# Side-chain replacements in a minibinder for a phage tail assembly chaperone

A lone tyrosine stands near one end of the binding site on TAC, a phage tail assembly chaperone protein from Lactobacillales. Beyond it, a helical surface runs past two phenylalanines into a stretch rich in alanine, leucine and lysine. The binder is a three-helix protein of 67 residues. All structures and binding effects described here are computed, and none rests on an experiment.

Target sequence: MMSNIFNNTLKSFKSDITGEERDYKVNNAVWIYMDSLFGMNQTEFDKELQNGSNAAMAKFTTSVMKANGLDVTYEEVMENTTPKSVVKFYNDFFDIAFQADLKEAAKKAKAALATRKAR

Starting binder: SVKLRQLLKEIIERLKIIVAKLDDDEVNEENKKKLAETLEELKRVGKEIPFSDDLKEAMKYMEEIIN

Modelled complex:
Amino acid sequence: MMSNIFNNTLKSFKSDITGEERDYKVNNAVWIYMDSLFGMNQTEFDKELQNGSNAAMAKFTTSVMKANGLDVTYEEVMENTTPKSVVKFYNDFFDIAFQADLKEAAKKAKAALATRKAR
Amino acid sequence: SVKLRQLLKEIIERLKIIVAKLDDDEVNEENKKKLAETLEELKRVGKEIPFSDDLKEAMKYMEEIIN
């Protein structure tokens, strides 16, 4: 019996980075693994990206895979991916994870303005 | 590229702050001007990388607020 009080649908993206297409959920668990495996929080990761670190993107890829239940190590990711493929994986994650937040804020602001004008 | 996405992240964070002010009943010409200017920065980035459907919808809502 699953003990899960959450019924929200998480956003996901498709990627063939492992050689076959899989769905990857976008969730906060990636930062648990970034911390536990690599001692890196989101601010530190962003700085590594500004420095052009492909290793940081591979660590991020590993952490996303772990957050999705894949039993993989950073070394296996590095041995089985290219610099271009981890960049694409990050970009696909980013496009789902970060771009959605603004939609909800803008939608709320528009609705609030419409409500105030209707009175 | 990765650097362009970092720029996009910064633009999106600024837009979230501006939109929050508009939601908070601080609608004025300065905040609308900031929104319009920042939205134009976003559009320039959009010429370089594809935007998600969610971001495109957000832009539609922001255009409606400005107009």
């Amino acid at each position: 019996m699953m003990s899960n009080i959450f019924n929200n649908t998480l956003k996901s993206f498709k990627s063939d980075i492992t050689g076959e297409e899989r769905d990857y959920k976008v969730n906060n668990a990636v930062w648990i693994y970034m911390d536990s495996l690599f001692g890196m929080n989101q601010t530190e990761f962003d700085k590594e990206l500004q420095n052009g670190s492909n290793a940081a993107m591979a660590k991020f890829t590993t952490s996303v895979m772990k957050a999705n239940g894949l039993d993989v190590t950073y070394e296996e990711v590095m041995e089985n991916t290219t610099p271009k493929s981890v960049v694409k994986f990050y970009n696909d994650f980013f496009d789902i994870a970060f771009q959605a937040d603004l939609k909800e804020a803008a939608k709320k602001a528009k609705a609030a303005l419409a409500t105030r004008k209707a009175r | 590229s990765v650097k362009l996405r970092q720029l996009l992240k910064e633009i999106i964070e600024r837009l979230k702050i501006i939109v929050a002010k508009l939601d908070d009943d601080e609608v004025n010409e300065e905040n609308k001007k900031k929104l319009a200017e920042t939205l134009e920065e976003l559009k320039r980035v959009g010429k370089e990388i594809p935007f998600s459907d969610d971001l495109k919808e957000a832009m539609k809502y922001m255009e409606e607020i400005i107009n």

Each mutant is built on, and compared with, the best design so far, called the baseline. Replacements always refer to the binder.

## N28→Y and M62→L

N28, in helix 2, has no stable contact with the target, while M62, in helix 3, rests on target L102. The pair is predicted to be highly advantageous, and both replacements enter the baseline. In a shifted pose, Y28 lies against target L113 and R116, and L62 against target A106 and A109. Better coverage of this nonpolar stretch probably helps, although neither replacement can be credited individually.

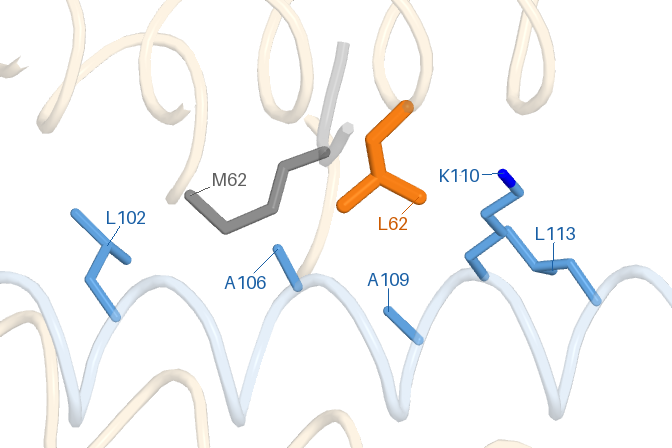
M62→L, with the old side chain in gray, the new one in orange, and target L102, A106, A109, K110 and L113 in blue. Only one of the repeated predictions is pictured each time, with dashes for its possible hydrogen bonds; only those that persist from model to model count as bonds in the text.

## K16→S

K16, in helix 1, packs against target D101 and forms a salt bridge with it. Serine here is predicted to be severely damaging. S16 only grazes target L102, and the binder moves, with its L8 leaving target F98. Serine may be too short to support this edge of the interface, and it also favors a helix less than lysine does.

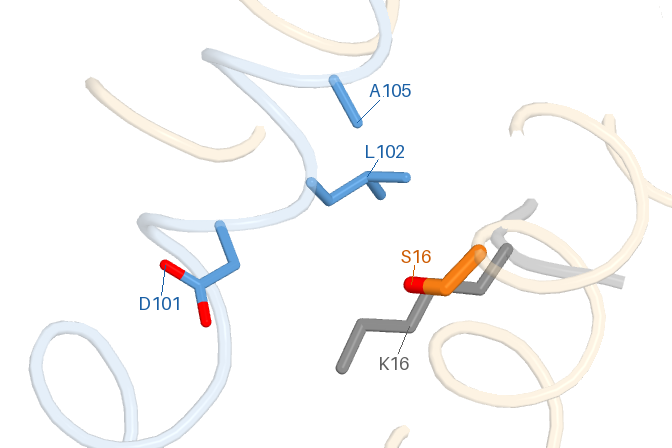
K16→S beside target D101, L102 and A105.

## Q6→M and L55→E

In helix 1, Q6 touches target L49 and Q50 and hydrogen-bonds to the backbone of the former. L55, in helix 3, packs against target Q99, L102 and K103. The prediction for this mutant is strongly damaging. No reliable pose emerges, so new contacts cannot be assigned. Putting a charge in place of a packed leucine is a plausible cause, but this mutant cannot separate the two replacements.

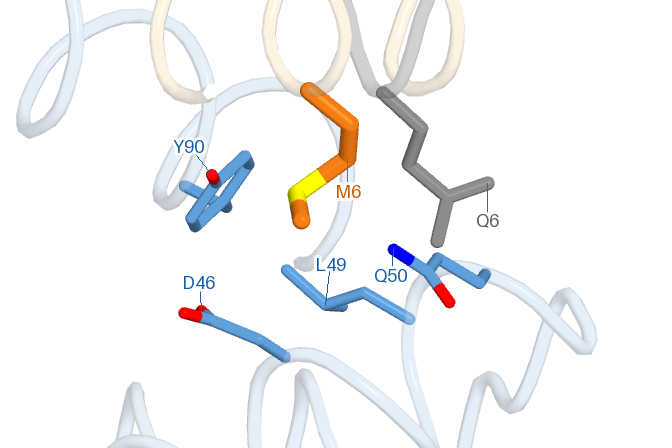
Q6→M near target D46, L49, Q50 and Y90.

## L55→E and Y61→D

Both positions lie in helix 3, L55 against target Q99, L102 and K103, and Y61 against target K110. Together the replacements are predicted to be very damaging. D61 gains a salt bridge to target K110, but E55 retains only target Q99, and the pose changes. A carboxylate is costly to remove from water and probably substitutes poorly for leucine beside target L102.

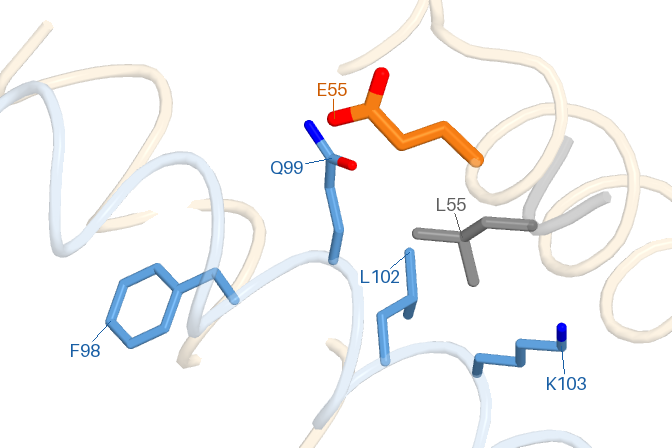
L55→E among target F98, Q99, L102 and K103.

## Y61→D

Here only Y61, whose ring rests on target K110, is replaced. The change is predicted to be clearly advantageous, and D61 joins Y28 and L62 in the baseline. Aspartate keeps the packing and adds a salt bridge to that lysine, while binder K32 and L35 gain contact with target L113. Charge pairing is the likely benefit. The comparison also implicates L55→E in the preceding mutant's loss.

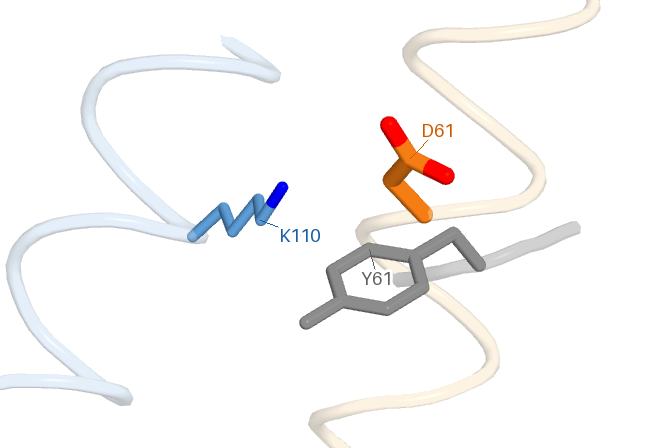
Y61→D next to target K110.

## Q6→H

In the updated baseline, Q6 leans on target L49. Histidine is predicted to be highly damaging at this position. H6 meets target Q50 instead, binder V2 leaves target Y90, and binder L55 leaves target F98. The rigid ring may fit less readily than a flexible chain, though the local contacts hardly explain so large an effect.

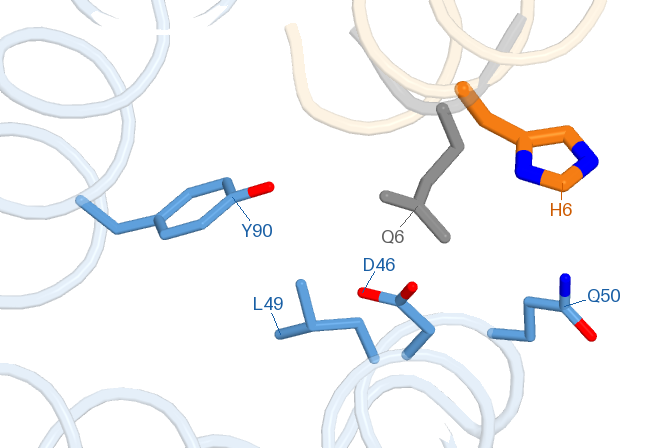
Q6→H with target D46, L49, Q50 and Y90.

## I65→V

Near the end of helix 3, I65 packs against target K110, L113, A114 and K117, and its backbone hydrogen-bonds to that last lysine. Valine is predicted to be tolerated, leaving the baseline as it is. V65 keeps the hydrogen bond and the packing on target K110 and L113, which suggests that isoleucine's extra reach adds little.

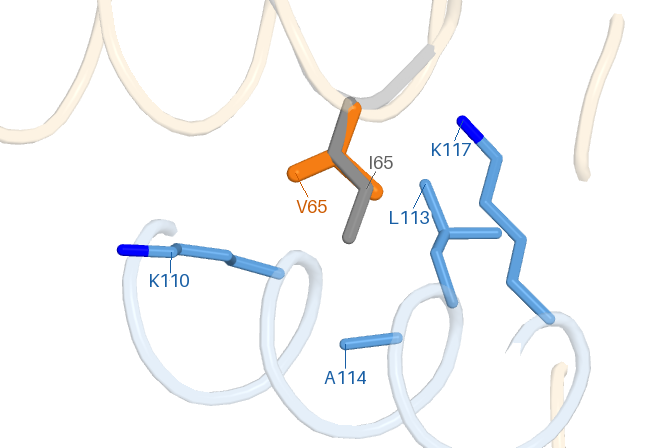
I65→V facing target K110, L113, A114 and K117.

## D23→E and L55→E

D23, at the end of helix 1, only brushes target A112, whereas L55 now sits among target F98, Q99, L102 and K103. A strongly damaging effect is predicted. The binder repositions, leaving E23 in marginal contact with target R119 and E55 with target L102. Lost leucine packing is the likelier cause, since D23 has little contact to lose.

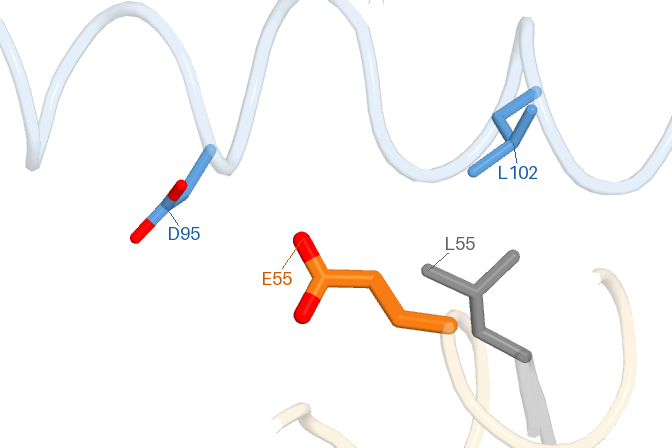
L55→E near target D95 and L102, with the old binder superimposed on the new pose.

## Q6→M and V27→T

Q6 contacts target L49, and V27, in the first loop, has no persistent target partner. This combination is predicted to be tolerated, with no real change, and is not carried forward. M6 touches both target L49 and Q50, while T27 stays clear of the target. Methionine's flexible, nonpolar chain appears to be an adequate stand-in for glutamine beside a leucine.

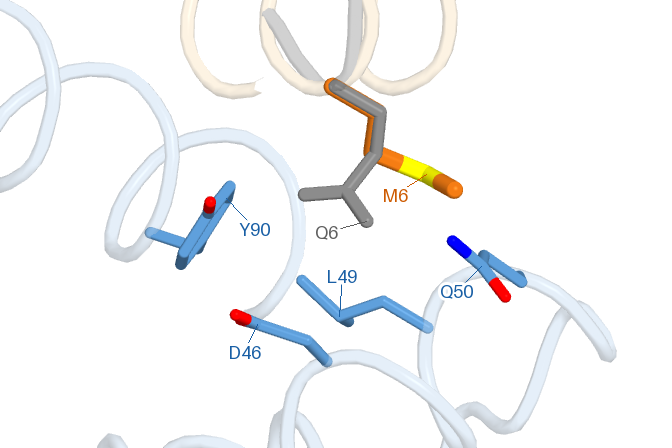
Q6→M alongside target D46, L49, Q50 and Y90.

## L55→E and I66→T

L55 packs against target F98, Q99, L102 and K103, while I66, in the same helix, makes glancing contact with target L113. The mutant is predicted to be severely damaging. T66 has no lasting contact, and E55 holds only target Q99. As the pose shifts, binder V2 and L8 lose target Y90 and F94, respectively, so a poor fit at position 55 may unsettle helix 1 as well.

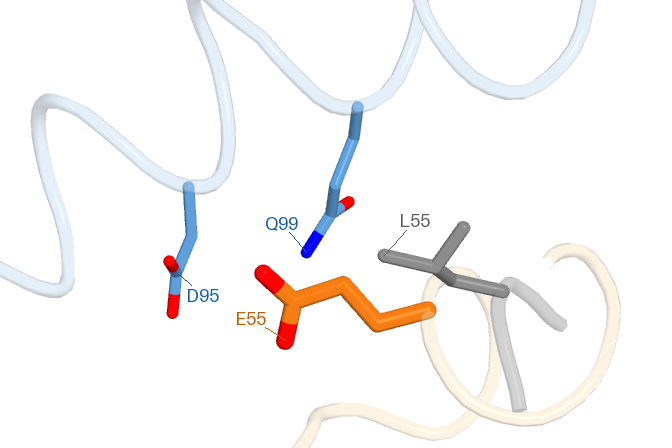
L55→E by target D95 and Q99, with the old binder overlaid on the new pose.

## Y28→W and L55→S

Y28 covers target L113 and R116, and L55 occupies its site by target F98, Q99, L102 and K103. Replacing both is predicted to be highly damaging. W28 keeps the tyrosine's partners and adds target A112, but S55 scarcely reaches target D95 and Q99 in an altered pose. Because serine is neutral, lost hydrophobic bulk could explain the results for both serine and glutamate. The tryptophan's own effect remains unknown.

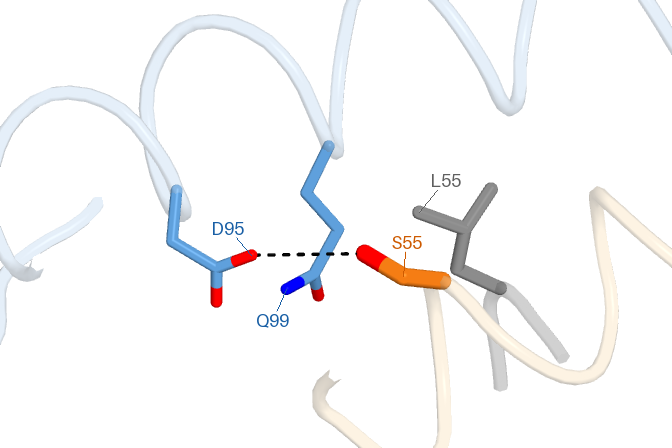
L55→S near target D95 and Q99, with the old binder laid over the new pose.

## P50→Y and A58→Y

P50, in the loop before helix 3, hydrogen-bonds through its backbone to target Q99. A58, within that helix, lightly touches target K103, A106 and K107. The two tyrosines are predicted to be tolerated, and the baseline stands. Y50 preserves the bond, which needs no particular side chain, and Y58 packs on target K107. That gain may be offset elsewhere, as binder L55 loses target F98 and binder L35 loses target L113.

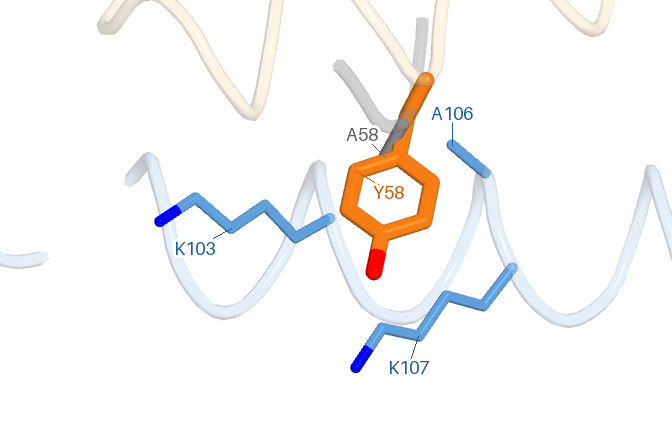
A58→Y beside target K103, A106 and K107.

## S1→Q and R5→H

The N-terminal S1 grazes target N91. R5, in helix 1, packs on target N91 and F94 and forms a salt bridge with target D95. For this pair the prediction is very damaging. Q1 settles against target N91, and H5 retains its packing and adds target F98, but offers target D95 only a hydrogen bond. Binder L8 also leaves target F94. A shorter, mostly neutral histidine probably cannot match arginine here, although the glutamine may contribute to the loss.

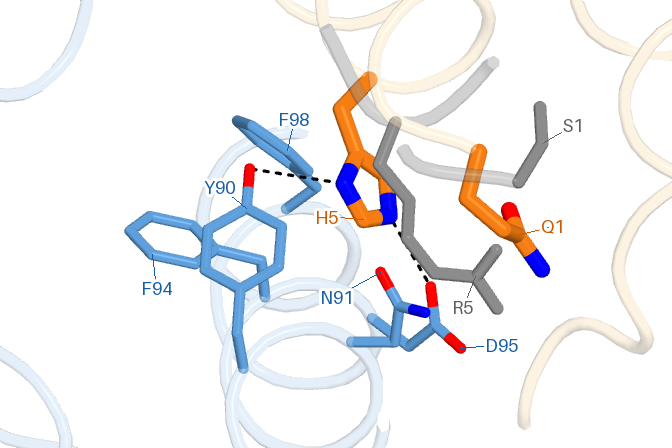
R5→H and S1→Q with target Y90, N91, F94, D95 and F98.

## Q6→E and L62→M

Q6 lies against target L49, and L62 against target A106, A109 and K110. These replacements are predicted to be strongly damaging. E6 turns to target Q50 and hydrogen-bonds to its backbone, M62 packs on target A105 and A106, and binder Y28 loses target L113. An acid near target D46 could be unfavorable, or methionine could fit the alanine surface less well; the two effects are not separated.

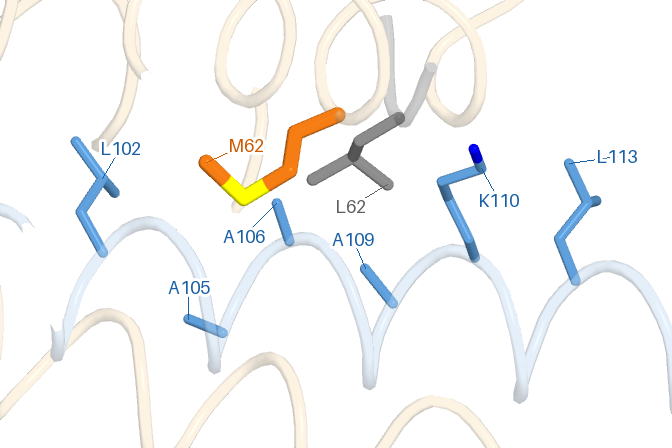
L62→M over target L102, A105, A106, A109, K110 and L113.

## V2→L

At the start of helix 1, V2 rests on target Y90. Leucine is predicted to be tolerated but no improvement, so valine stays. L2 keeps the tyrosine and reaches target M57, while binder Q6 slips off target L49. This hydrophobic corner seems to accept either aliphatic side chain, and the Q6 contact is apparently dispensable in this setting.

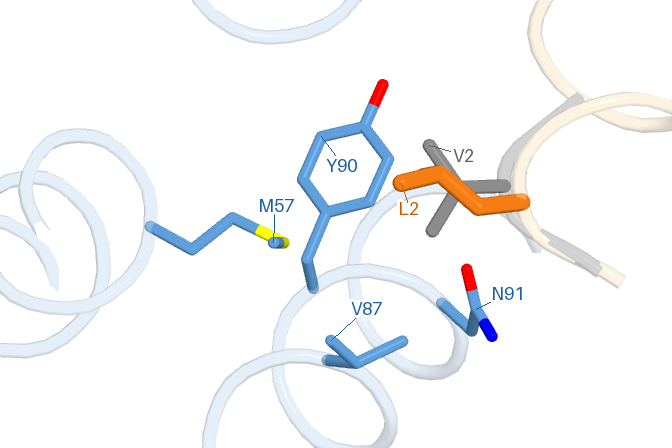
V2→L among target M57, V87, Y90 and N91.

## V2→M and F51→L

V2 contacts target Y90, and F51, in the loop before helix 3, packs against target F98 and L102. The combined effect is predicted to be severely damaging. In the displaced binder, M2 only skims target N91, L51 has no stable partner, and R5 loses its salt bridge to target D95. Leucine may be too small to replace the phenylalanine ring, but methionine could also disturb the tip of helix 1.

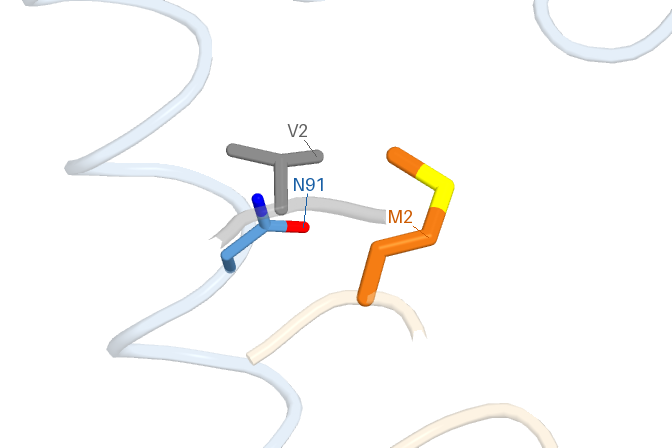
V2→M near target N91, with the old binder aligned onto the new pose.

## K9→M and F51→L

K9, in helix 1, lies along target F94 and D46 and forms a salt bridge with the aspartate, while F51 meets target F98 and L102. This mutant is predicted to be highly damaging. M9 keeps only target F94, L51 just brushes target Q99, and binder S52 loses a hydrogen bond to that glutamine. Both mutants carrying L51 lose the ring's packing, suggesting a common cause, though the missing salt bridge may also matter.

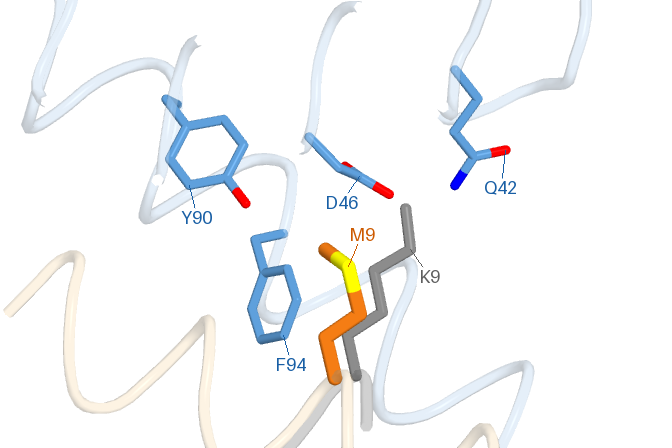
K9→M beside target Q42, D46, Y90 and F94.

## K16→Q

K16 packs against target D101 and pairs with its charge. Glutamine is predicted to be tolerated, and the baseline is unchanged. Q16 touches target D101 and A105 only lightly, so the salt bridge appears nonessential. Length or helix preference may be what distinguishes glutamine from serine, although serine was assessed on an earlier baseline.

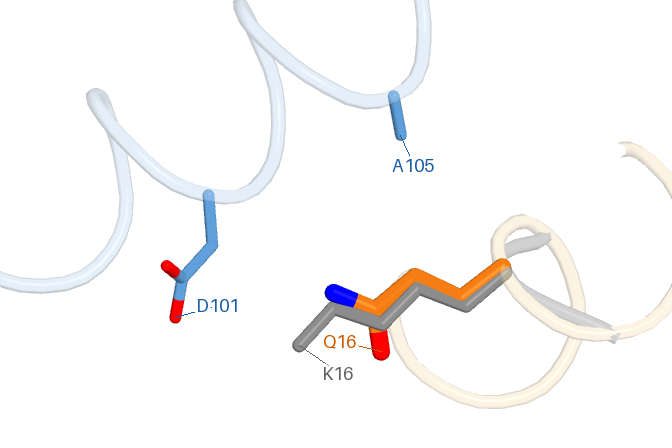
K16→Q near target D101 and A105.

## Q6→M

Q6, which packs on target L49, is the only residue replaced. Methionine is predicted to be tolerated, with essentially no effect, and is not adopted. M6 spans target L49 and Q50, probably helped by a flexibility like glutamine's. This supports L55→E as the damaging partner when the two were combined on the earlier baseline.

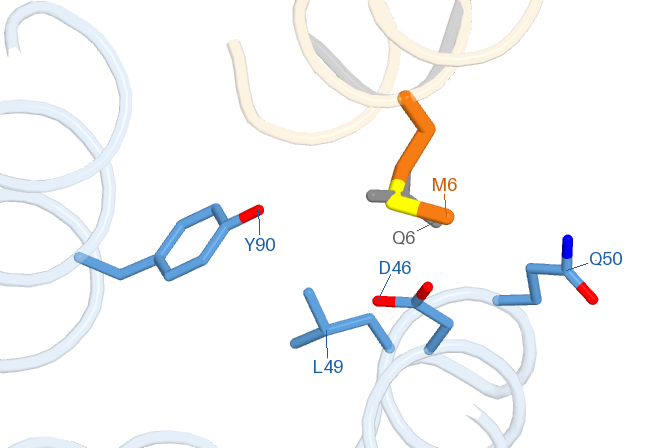
Q6→M amid target D46, L49, Q50 and Y90.

## The resulting design and the preferences of the target

The best design carries N28→Y, Y61→D and M62→L. It is predicted to be far better than the starting binder, and its interface is modelled with confidence.

Final binder: SVKLRQLLKEIIERLKIIVAKLDDDEVYEENKKKLAETLEELKRVGKEIPFSDDLKEAMKDLEEIIN

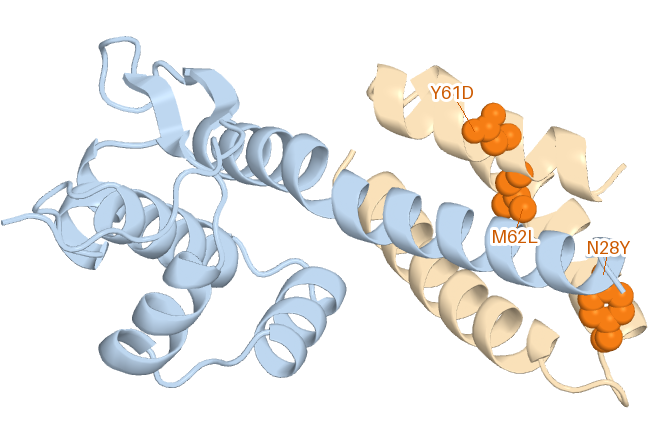
The final complex, with the target in pale blue, the binder in pale orange, and side chains that differ from the start as orange spheres.

The predictions favor large hydrophobic side chains over target F98 and L102, supplied by binder F51 and L55 and supported by L8 and I12. Further along, they favor binder Y28 against target L113 and R116 together with L62 on target A106 and A109. Binder positions 2 and 65 accept modest changes in aliphatic size.

Around this core, the best-supported charge is an aspartate at binder position 61, facing target K110. Binder R5 and K9, paired with target D95 and D46, seem worth retaining, though neither is replaced alone. Flexible side chains of some length suit binder positions 6 (glutamine or methionine) and 16 (lysine or glutamine).

The predictions argue against histidine at binder position 6 and serine at 16. On the evidence of combined replacements, they also disfavor leucine at 51 and, most consistently, an acidic or small polar residue at 55.